# Fitting a minibinder to a DUF7344 protein

How does a binder grip a surface where small hydrophobic patches lie among charged side chains? It has to cover the greasy parts without leaving charges buried and unpaired. That is the problem posed by a largely helical site on a DUF7344 domain-containing protein from Halobacteriales.

The target: MSQDQNRGSVSPPNVSEKDVLPIDSESESLDAILRALSDHRRRCICHYLAQSDEAMTVDELAELLAASMTAKTRAVLTSAEIEKTRAELLQMHLPKLTEVGIVAHDADEGVVRLADSPGVEECLRAATSVDLQ

The starting binder, 79 residues long: MSEEEEEYIEREIRALWRILRALRRIMQEDPDEDEEERRSLRQFLRRILKRLLKLMSSNPRFKDSPFYREARELYEELQ

Folding the sequences together gives this model.
């Protein structure tokens, strides 16, 4: 009968969107969050932040992320591993997470906290379901 | 399985399905995304599908449904 499938209905480009932040663009906001969370390292960062009621230091996050990425305990991480992860965190991950509103990074205090929003919460719940099974 | 467990699983299935549809839309819309991002999106999508299939196979309402078949087909396409 009437065929209701949006078969990859690719919209033509050249849309002058993104002027405002209305509620109607909630699906586009979700998309930005999911793009940032497609990287498993950023999902790990958010997981650690979600376990804390308070902001975490960048140094703490770097150690935890380095341990996750190397499958090592924190006691056996080398300084080089931690510094590499810290640089990636500061130069790549936190800027992307901040840009889409998933975290707030206070560079002066060196702390990070998770944003409190329904879109972020929904996406992180899905990530936890998938990653921690 | 109790009715409450089935409803909980069903709600998780529905939530993951919303995420699945968003990830598919993202991968279809932006030809300018870099290759690393595309690879990460594909891997995330595969993990979402794997979890969905596991949940659907454990729920009588979904294991014989068109949704289960669609998820399996998409999962196989993402190799």
């Amino acid at each position: 009968m009437s065929q209701d499938q949006n078969r990859g209905s690719v919209s033509p480009p050249n849309v002058s969107e993104k002027d405002v932040l209305p509620i109607d663009s909630e699906s586009e906001s979700l998309d930005a969050i999911l793009r940032a969370l497609s990287d498993h390292r950023r999902r790990c960062i958010c997981h650690y932040l979600a376990q804390s009621d308070e902001a975490m230091t960048v140094d703490e996050l770097a150690e935890l992320l380095a341990a996750s990425m190397t499958a090592k305990t924190r006691a056996v991480l080398t300084s080089a591993e931690i510094e590499k992860t810290r640089a990636e965190l500061l130069q790549m991950h936190l800027p992307k997470l901040t840009e889409v509103g998933i975290v707030a990074h206070d560079a002066d205090e060196g702390v990070v906290r998770l944003a409190d929003s329904p879109g972020v919460e929904e996406c992180l719940r899905a990530a936890t379901s998938v990653d921690l099974q | 399985m109790s009715e409450e467990e089935e409803e909980y699983i069903e709600r998780e299935i529905r939530a993951l399905w919303r995420i699945l549809r968003a990830l598919r839309r993202i991968m279809q819309e932006d030809p300018d995304e870099d290759e690393e991002e595309r690879r990460s999106l594909r891997q995330f999508l595969r993990r979402i599908l794997k979890r969905l299939l596991k949940l659907m196979s454990s729920n009588p309402r979904f294991k014989d449904s068109p949704f289960y078949r669609e998820a399996r087909e998409l999962y196989e396409e993402l190799q």

Every structure and outcome here is computed, and none is measured. The binder meets the target through its first two helices. Substitutions are always in the binder, and each trial is compared with the baseline, the best design up to that point.

Trial 1. Is L16F/I19V/Q28I/E37V expected to keep, gain or lose binding? Prediction: likely to lose it. On helix 1, Phe16 and Val19 touch more of the target, while position 28 stays out of contact. On helix 2, Val37 can only lean on target Arg35, where glutamate formed a salt bridge. Binder Glu12 and Glu36 also lose their polar partners, which may outweigh the added packing.

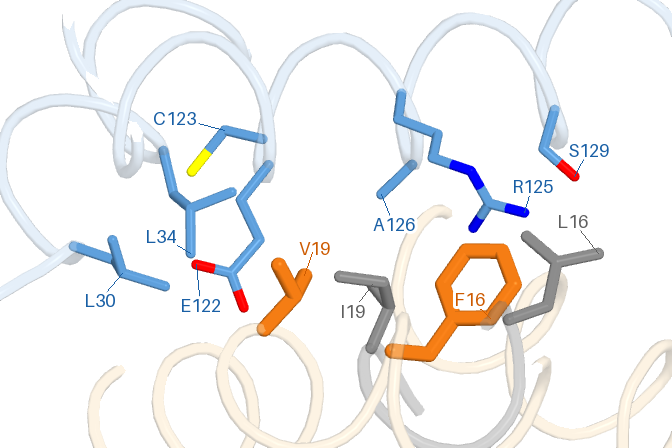
I19V and L16F near target Leu34, Ala126 and Ser129, with old side chains in gray, new ones in orange and the target in blue. Here and below, any dashes link polar atoms that lie close in one sampled model; some don't hold up in repeat predictions, and the text doesn't count them.

Trial 2. Is modelled binding diminished in D30N/F44W? Prediction: yes, greatly. Asn30, in the loop, gives up a marginal contact with target Arg35. Trp44, on helix 2, reaches target Ala127 but leaves Ser38. The binder moves, breaking two salt bridges and a hydrogen bond, perhaps to accommodate the larger ring.

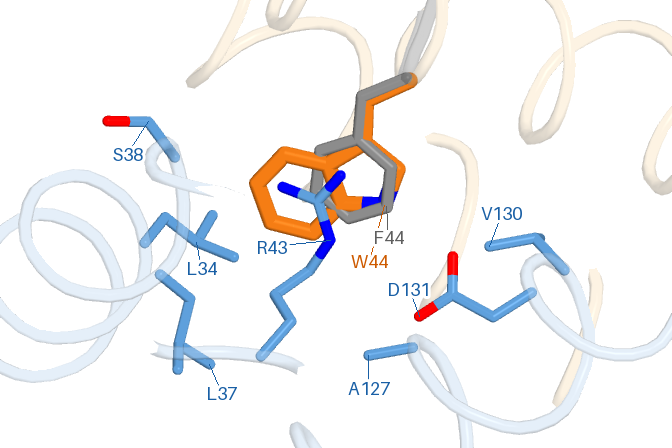
F44W among target Leu37, Ser38, Arg43 and Ala127.

Trial 3. True or false: A22F/R51L and the baseline are predicted to bind about equally? Prediction: false, the variant binds worse. Phe22, on helix 1, meets target Ile23 and Ser27 where alanine met Leu30. Leu51, on helix 2, still lies against target Ser129 but cannot hydrogen-bond to it. Either change could be responsible.

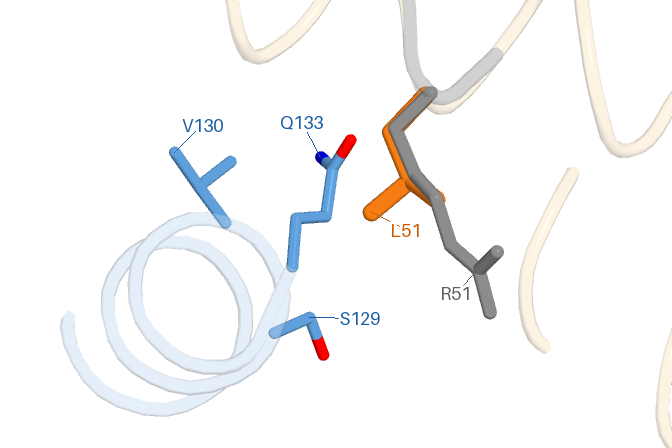
R51L beside target Ser129, Val130 and Gln133.

Trial 4. Does E37S/F44I gain or lose computed affinity? Prediction: it loses affinity. Ser37 is too short and uncharged to keep the salt bridge to target Arg35. Ile44 settles on target Ala127 and Val130, abandoning the Leu37, Ser38 and Arg43 patch that a flat ring seems better shaped to cover.

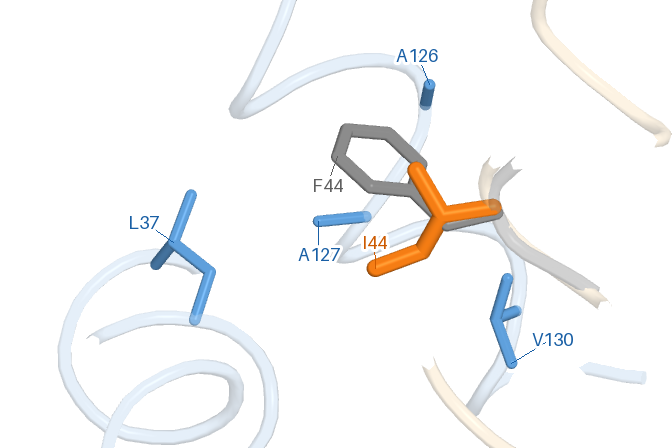
F44I near target Leu37, Ala127 and Val130.

Trial 5. Is I48L/R51L expected to enhance or reduce affinity? Prediction: neither. Leu48, on helix 2, covers target Val130 as isoleucine did. Leu51 again gives up its hydrogen bond, while binder Ile19 gains packing elsewhere. Arg51 is evidently replaceable here, which casts some suspicion on Phe22 in trial 3.

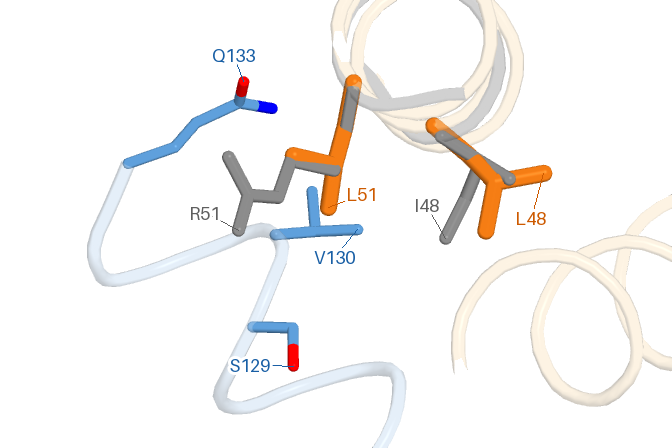
R51L and I48L facing target Ser129, Val130 and Gln133.

Trial 6. Should E12Q/L41Y bind more tightly or more loosely than the baseline? Prediction: more loosely. Gln12, on helix 1, only grazes target Ser129, to which glutamate hydrogen-bonded. Tyr41, on helix 2, extends from target Ser38 to Arg35, and binder Glu37 loses its salt bridge to that arginine. The ring may be crowding the pair.

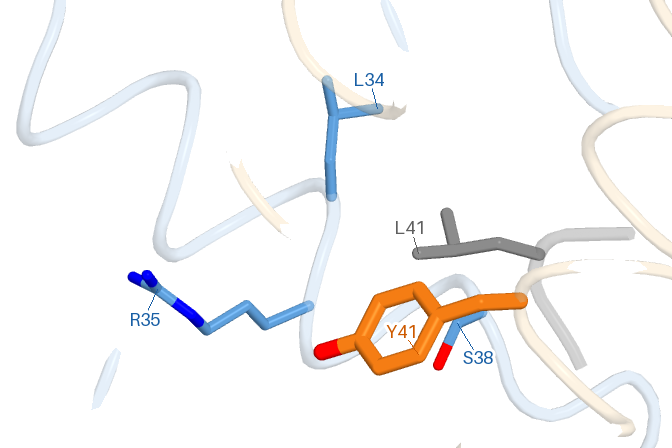
L41Y beside target Leu34, Arg35 and Ser38.

Trial 7. Would S40N/F44Y be expected to keep, gain or lose binding? Prediction: likely to gain it. Asn40, on helix 2, adds target Asp39 to serine's contact with Ser38. Tyr44 stays on target Ser38 and Arg43 but releases Leu37. These polar groups plausibly suit a polar edge of the site, though neither shows a new hydrogen bond. Both are carried into the new baseline.

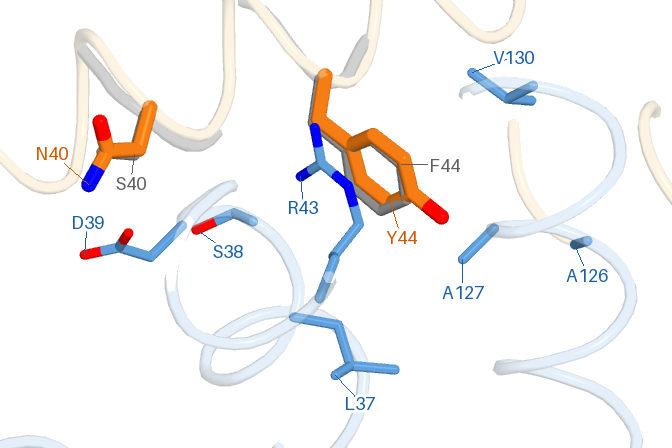
F44Y and S40N near target Ser38, Asp39 and Arg43.

Trial 8. Does I19Y/D30W/E36Y/K54L diminish predicted binding? Prediction: no, it is about the same. Tyr19 spreads beyond target Leu34 and hydrogen-bonds to Glu122. However, Trp30 gives up a salt bridge to target Arg35, and Tyr36 replaces one to Arg41 with a hydrogen bond. Position 54 remains peripheral. Gains and losses may cancel.

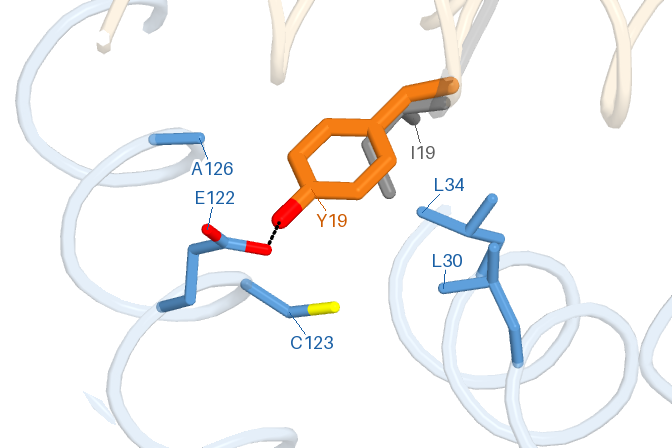
I19Y among target Leu30, Leu34, Glu122 and Ala126.

Trial 9. Is it true that R25S/I26F/E37M/Y44W should bind about as well as the baseline? Prediction: false, it binds far worse. Ser25 and Met37 forfeit salt bridges to target Asp31 and Arg35. Phe26, on helix 1, keeps only target Arg35, losing Asp31 and Leu34. Trp44 adds packing and a hydrogen bond to the backbone of target Ala127, apparently too little to compensate.

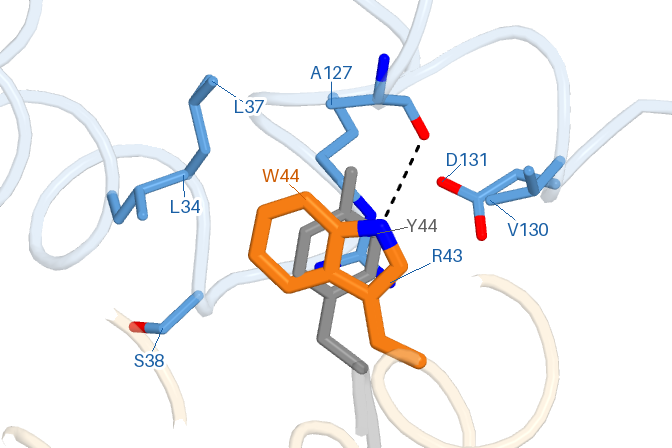
Y44W among target Leu34, Leu37, Arg43 and Ala127.

Trial 10. Does computed affinity rise or fall with R47K/R51Q? Prediction: neither, it is conserved. On helix 2, Lys47 reproduces arginine's contact with target Val130 and salt bridge to Asp131. Gln51 preserves the hydrogen bond to target Ser129 and adds one to Gln133. The new side chains appear to do much the same jobs as the old.

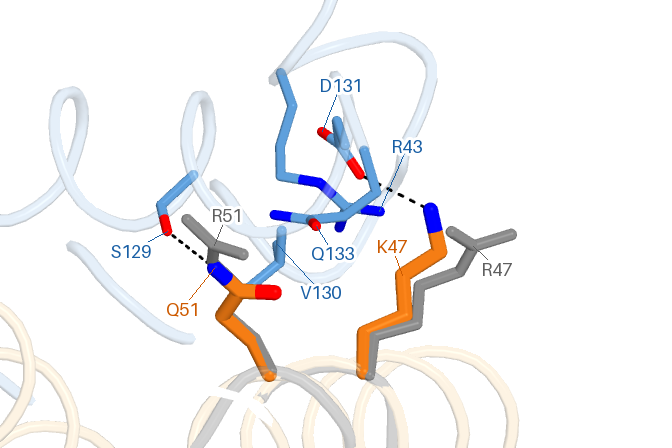
R51Q and R47K near target Ser129, Val130, Asp131 and Gln133.

Trial 11. Is I26L/L41P expected to be affinity-enhancing or affinity-reducing? Prediction: strongly reducing. Ile26 had rested on target Asp31, Leu34 and Arg35, and Leu41 on Ser38. The variant cannot be placed reliably, so its contacts are unknown. Proline is the natural suspect, since it interrupts the backbone hydrogen bonding that helix 2 needs.

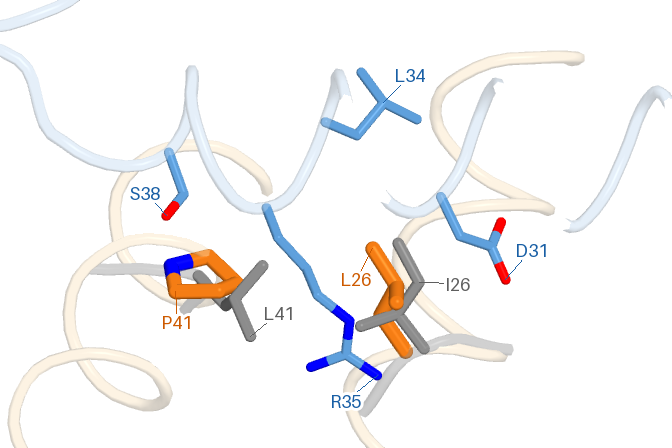
I26L and L41P, overlaid on the baseline's position beside target Asp31, Leu34, Arg35 and Ser38.

Trial 12. Would L16K/E37D/N40M/R47Q hold the target more tightly or more loosely in the model? Prediction: much more loosely. Lys16 trades hydrophobic contact with target Ala126 for a hydrogen bond to Ser129. Asp37 keeps its charge but, being shorter, no longer reaches target Arg35. Gln47 hydrogen-bonds to target Arg43 instead of pairing with Asp131, while Met40 keeps asparagine's neighbors. Several losses probably add up.

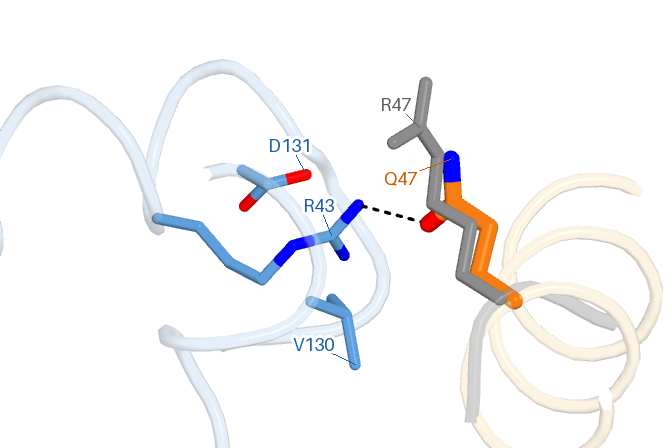
R47Q beside target Arg43, Val130 and Asp131.

Trial 13. Is R18Q/R51Q likely to keep, gain or lose binding? Prediction: likely to keep it. Gln18, on helix 1, gives up the salt bridge to target Glu122 but hydrogen-bonds to the backbone of Val20 and Leu21, in a target loop, which may compensate. Gln51 again holds target Ser129.

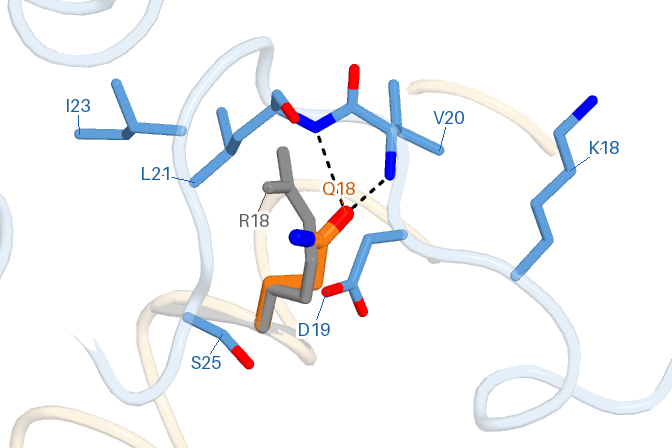
R18Q near target Asp19, Val20 and Leu21.

Trial 14. Is predicted binding diminished by A22V/N40Y? Prediction: no, it is about level. Val22 moves from target Leu30 to Asp31, Leu34 and Arg35, and Tyr40 leaves target Ser38 and Asp39 for His40. The binder sits in a different orientation, so the tie says little about either position in the baseline's arrangement.

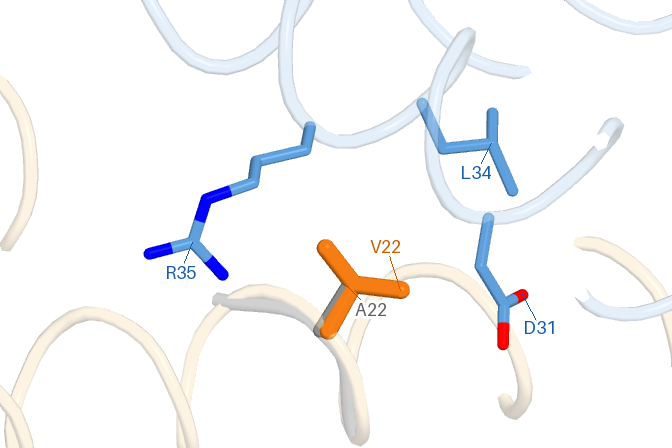
A22V beside target Asp31, Leu34 and Arg35.

Trial 15. True or false: R25L/I26V should match the baseline? Prediction: false, it binds worse. Leu25 cannot pair with target Asp31 and makes no lasting contact. The smaller Val26 touches target Arg35 but no longer Asp31 or Leu34. As in trial 9, this end of helix 1 seems to lose its hold.

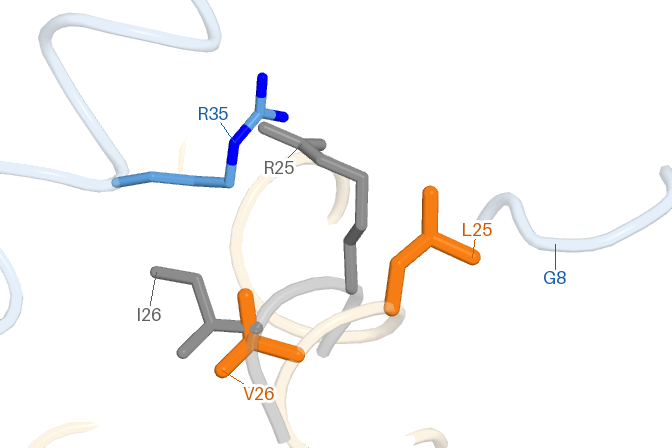
I26V and R25L with target Gly8 and Arg35.

Trial 16. Does L16E/L41M/Y44W/K50M gain or lose modelled affinity? Prediction: it loses affinity. Glu16 leaves target Ala126 to hydrogen-bond with Ser129, which binder Glu12 releases. Met41 moves from target Ser38 to Arg35, and Met50 drops a faint contact with Gln133. Trp44 makes the same extensive contacts as in trial 9, again in a losing combination, though it is never tested alone.

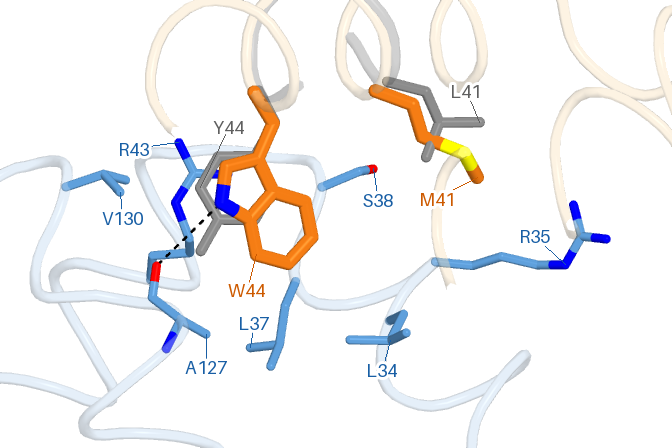
Y44W and L41M near target Leu34, Arg35, Ser38 and Ala127.

Trial 17. Should A15L/I19V/I26M/E33L enhance or reduce affinity? Prediction: expected to enhance it. On helix 1, Leu15 reaches target Arg125 and Ala126, where alanine made no contact. Val19 keeps target Leu34, and Met26 retains only Asp31. In the loop, Leu33 lies against target Arg35 in place of a salt bridge. Binder Phe67 also meets target Val10 and Ser11. New hydrophobic coverage is a plausible cause, but no substitution is isolated. All four enter the baseline.

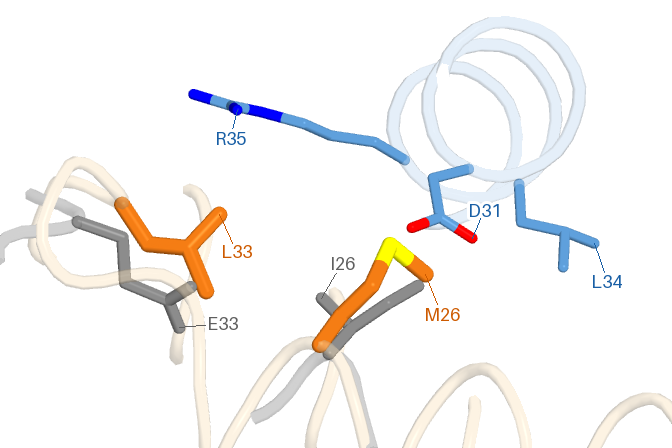
I26M and E33L near target Asp31, Leu34 and Arg35.

Trial 18. Is E12K/L15I/D32N/E70Q predicted to bind more tightly or more loosely? Prediction: more loosely. Lys12 loses the hydrogen bond to target Ser129, and Ile15 keeps target Ala126 but not Arg125. Asn32, in the loop, and Gln70, on helix 4, add hydrogen bonds with target Arg35 and Val10 through backbone atoms. These apparently cannot offset the losses on helix 1.

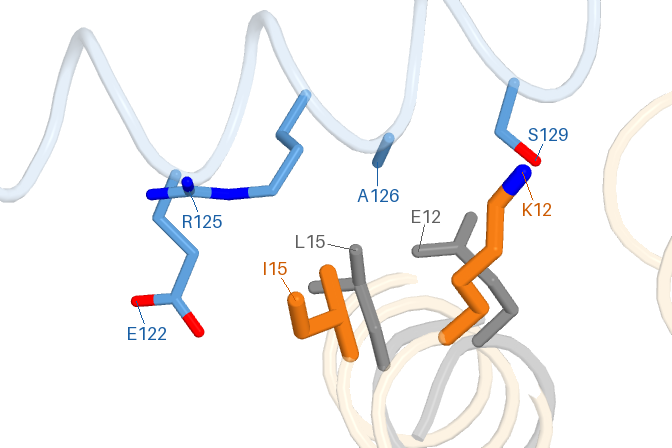
L15I and E12K facing target Arg125, Ala126 and Ser129.

Trial 19. Is E37N/R47E expected to keep, gain or lose binding? Prediction: likely to keep it. Asn37 loses the salt bridge to target Arg35. Glu47 stays on target Val130 and loses the bridge to Asp131, but also removes a positive charge from beside Arg43. That relief may help, although the contacts do not fully explain the tie.

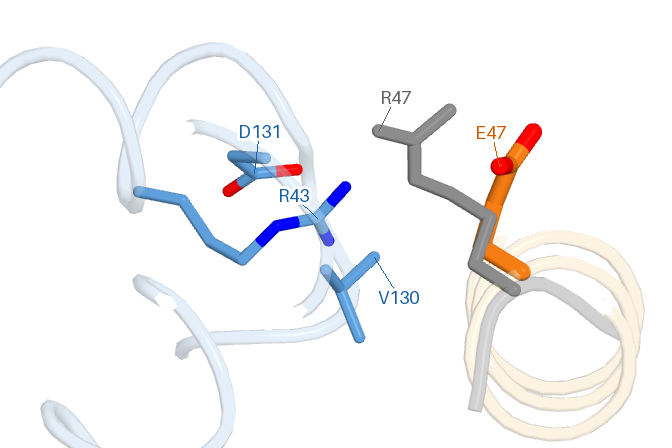
R47E beside target Arg43, Val130 and Asp131.

The best design overall is that of trial 17, which carries A15L/I19V/I26M/E33L/S40N/F44Y. It is predicted to bind better than the starting design, with a confidently modelled interface.

Its sequence: MSEEEEEYIEREIRLLWRVLRALRRMMQEDPDLDEEERRNLRQYLRRILKRLLKLMSSNPRFKDSPFYREARELYEELQ

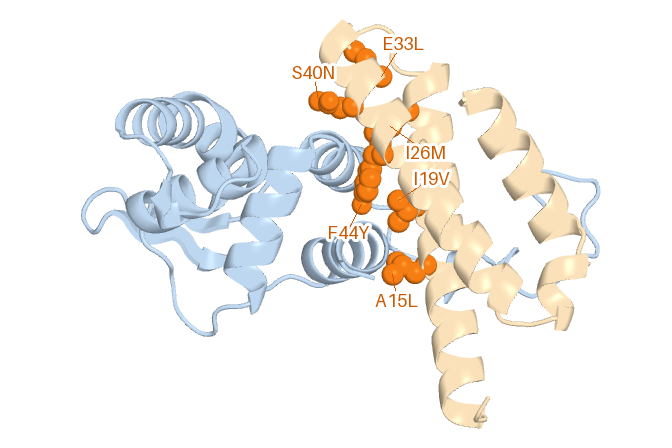
The final complex, with the target in pale blue, the binder in pale orange and the substituted side chains as orange spheres.

What does this target want? The predictions favor aliphatic side chains over its hydrophobic patches: binder Leu15 and Leu16 at target Ala126, a residue such as Val19 at Leu34, and isoleucine or leucine at position 48 against Val130. On helix 2 they favor Leu41 against target Ser38, with Asn40 and Tyr44 along the polar edge. Met26 and Leu33 belong to the best combination, without proven individual benefit.

Around this core, the predictions favor keeping binder Glu12 for target Ser129 and Arg25 for Asp31. Glu37 is the safer partner for target Arg35, although one variant manages without it. Binder positions 18, 47 and 51 are more forgiving.

The choices to avoid are proline within helix 2, a charge at position 16, tryptophan at 44, and giving up salt bridges merely for more packing. Every trial changes several residues, so these preferences are inferences from combinations.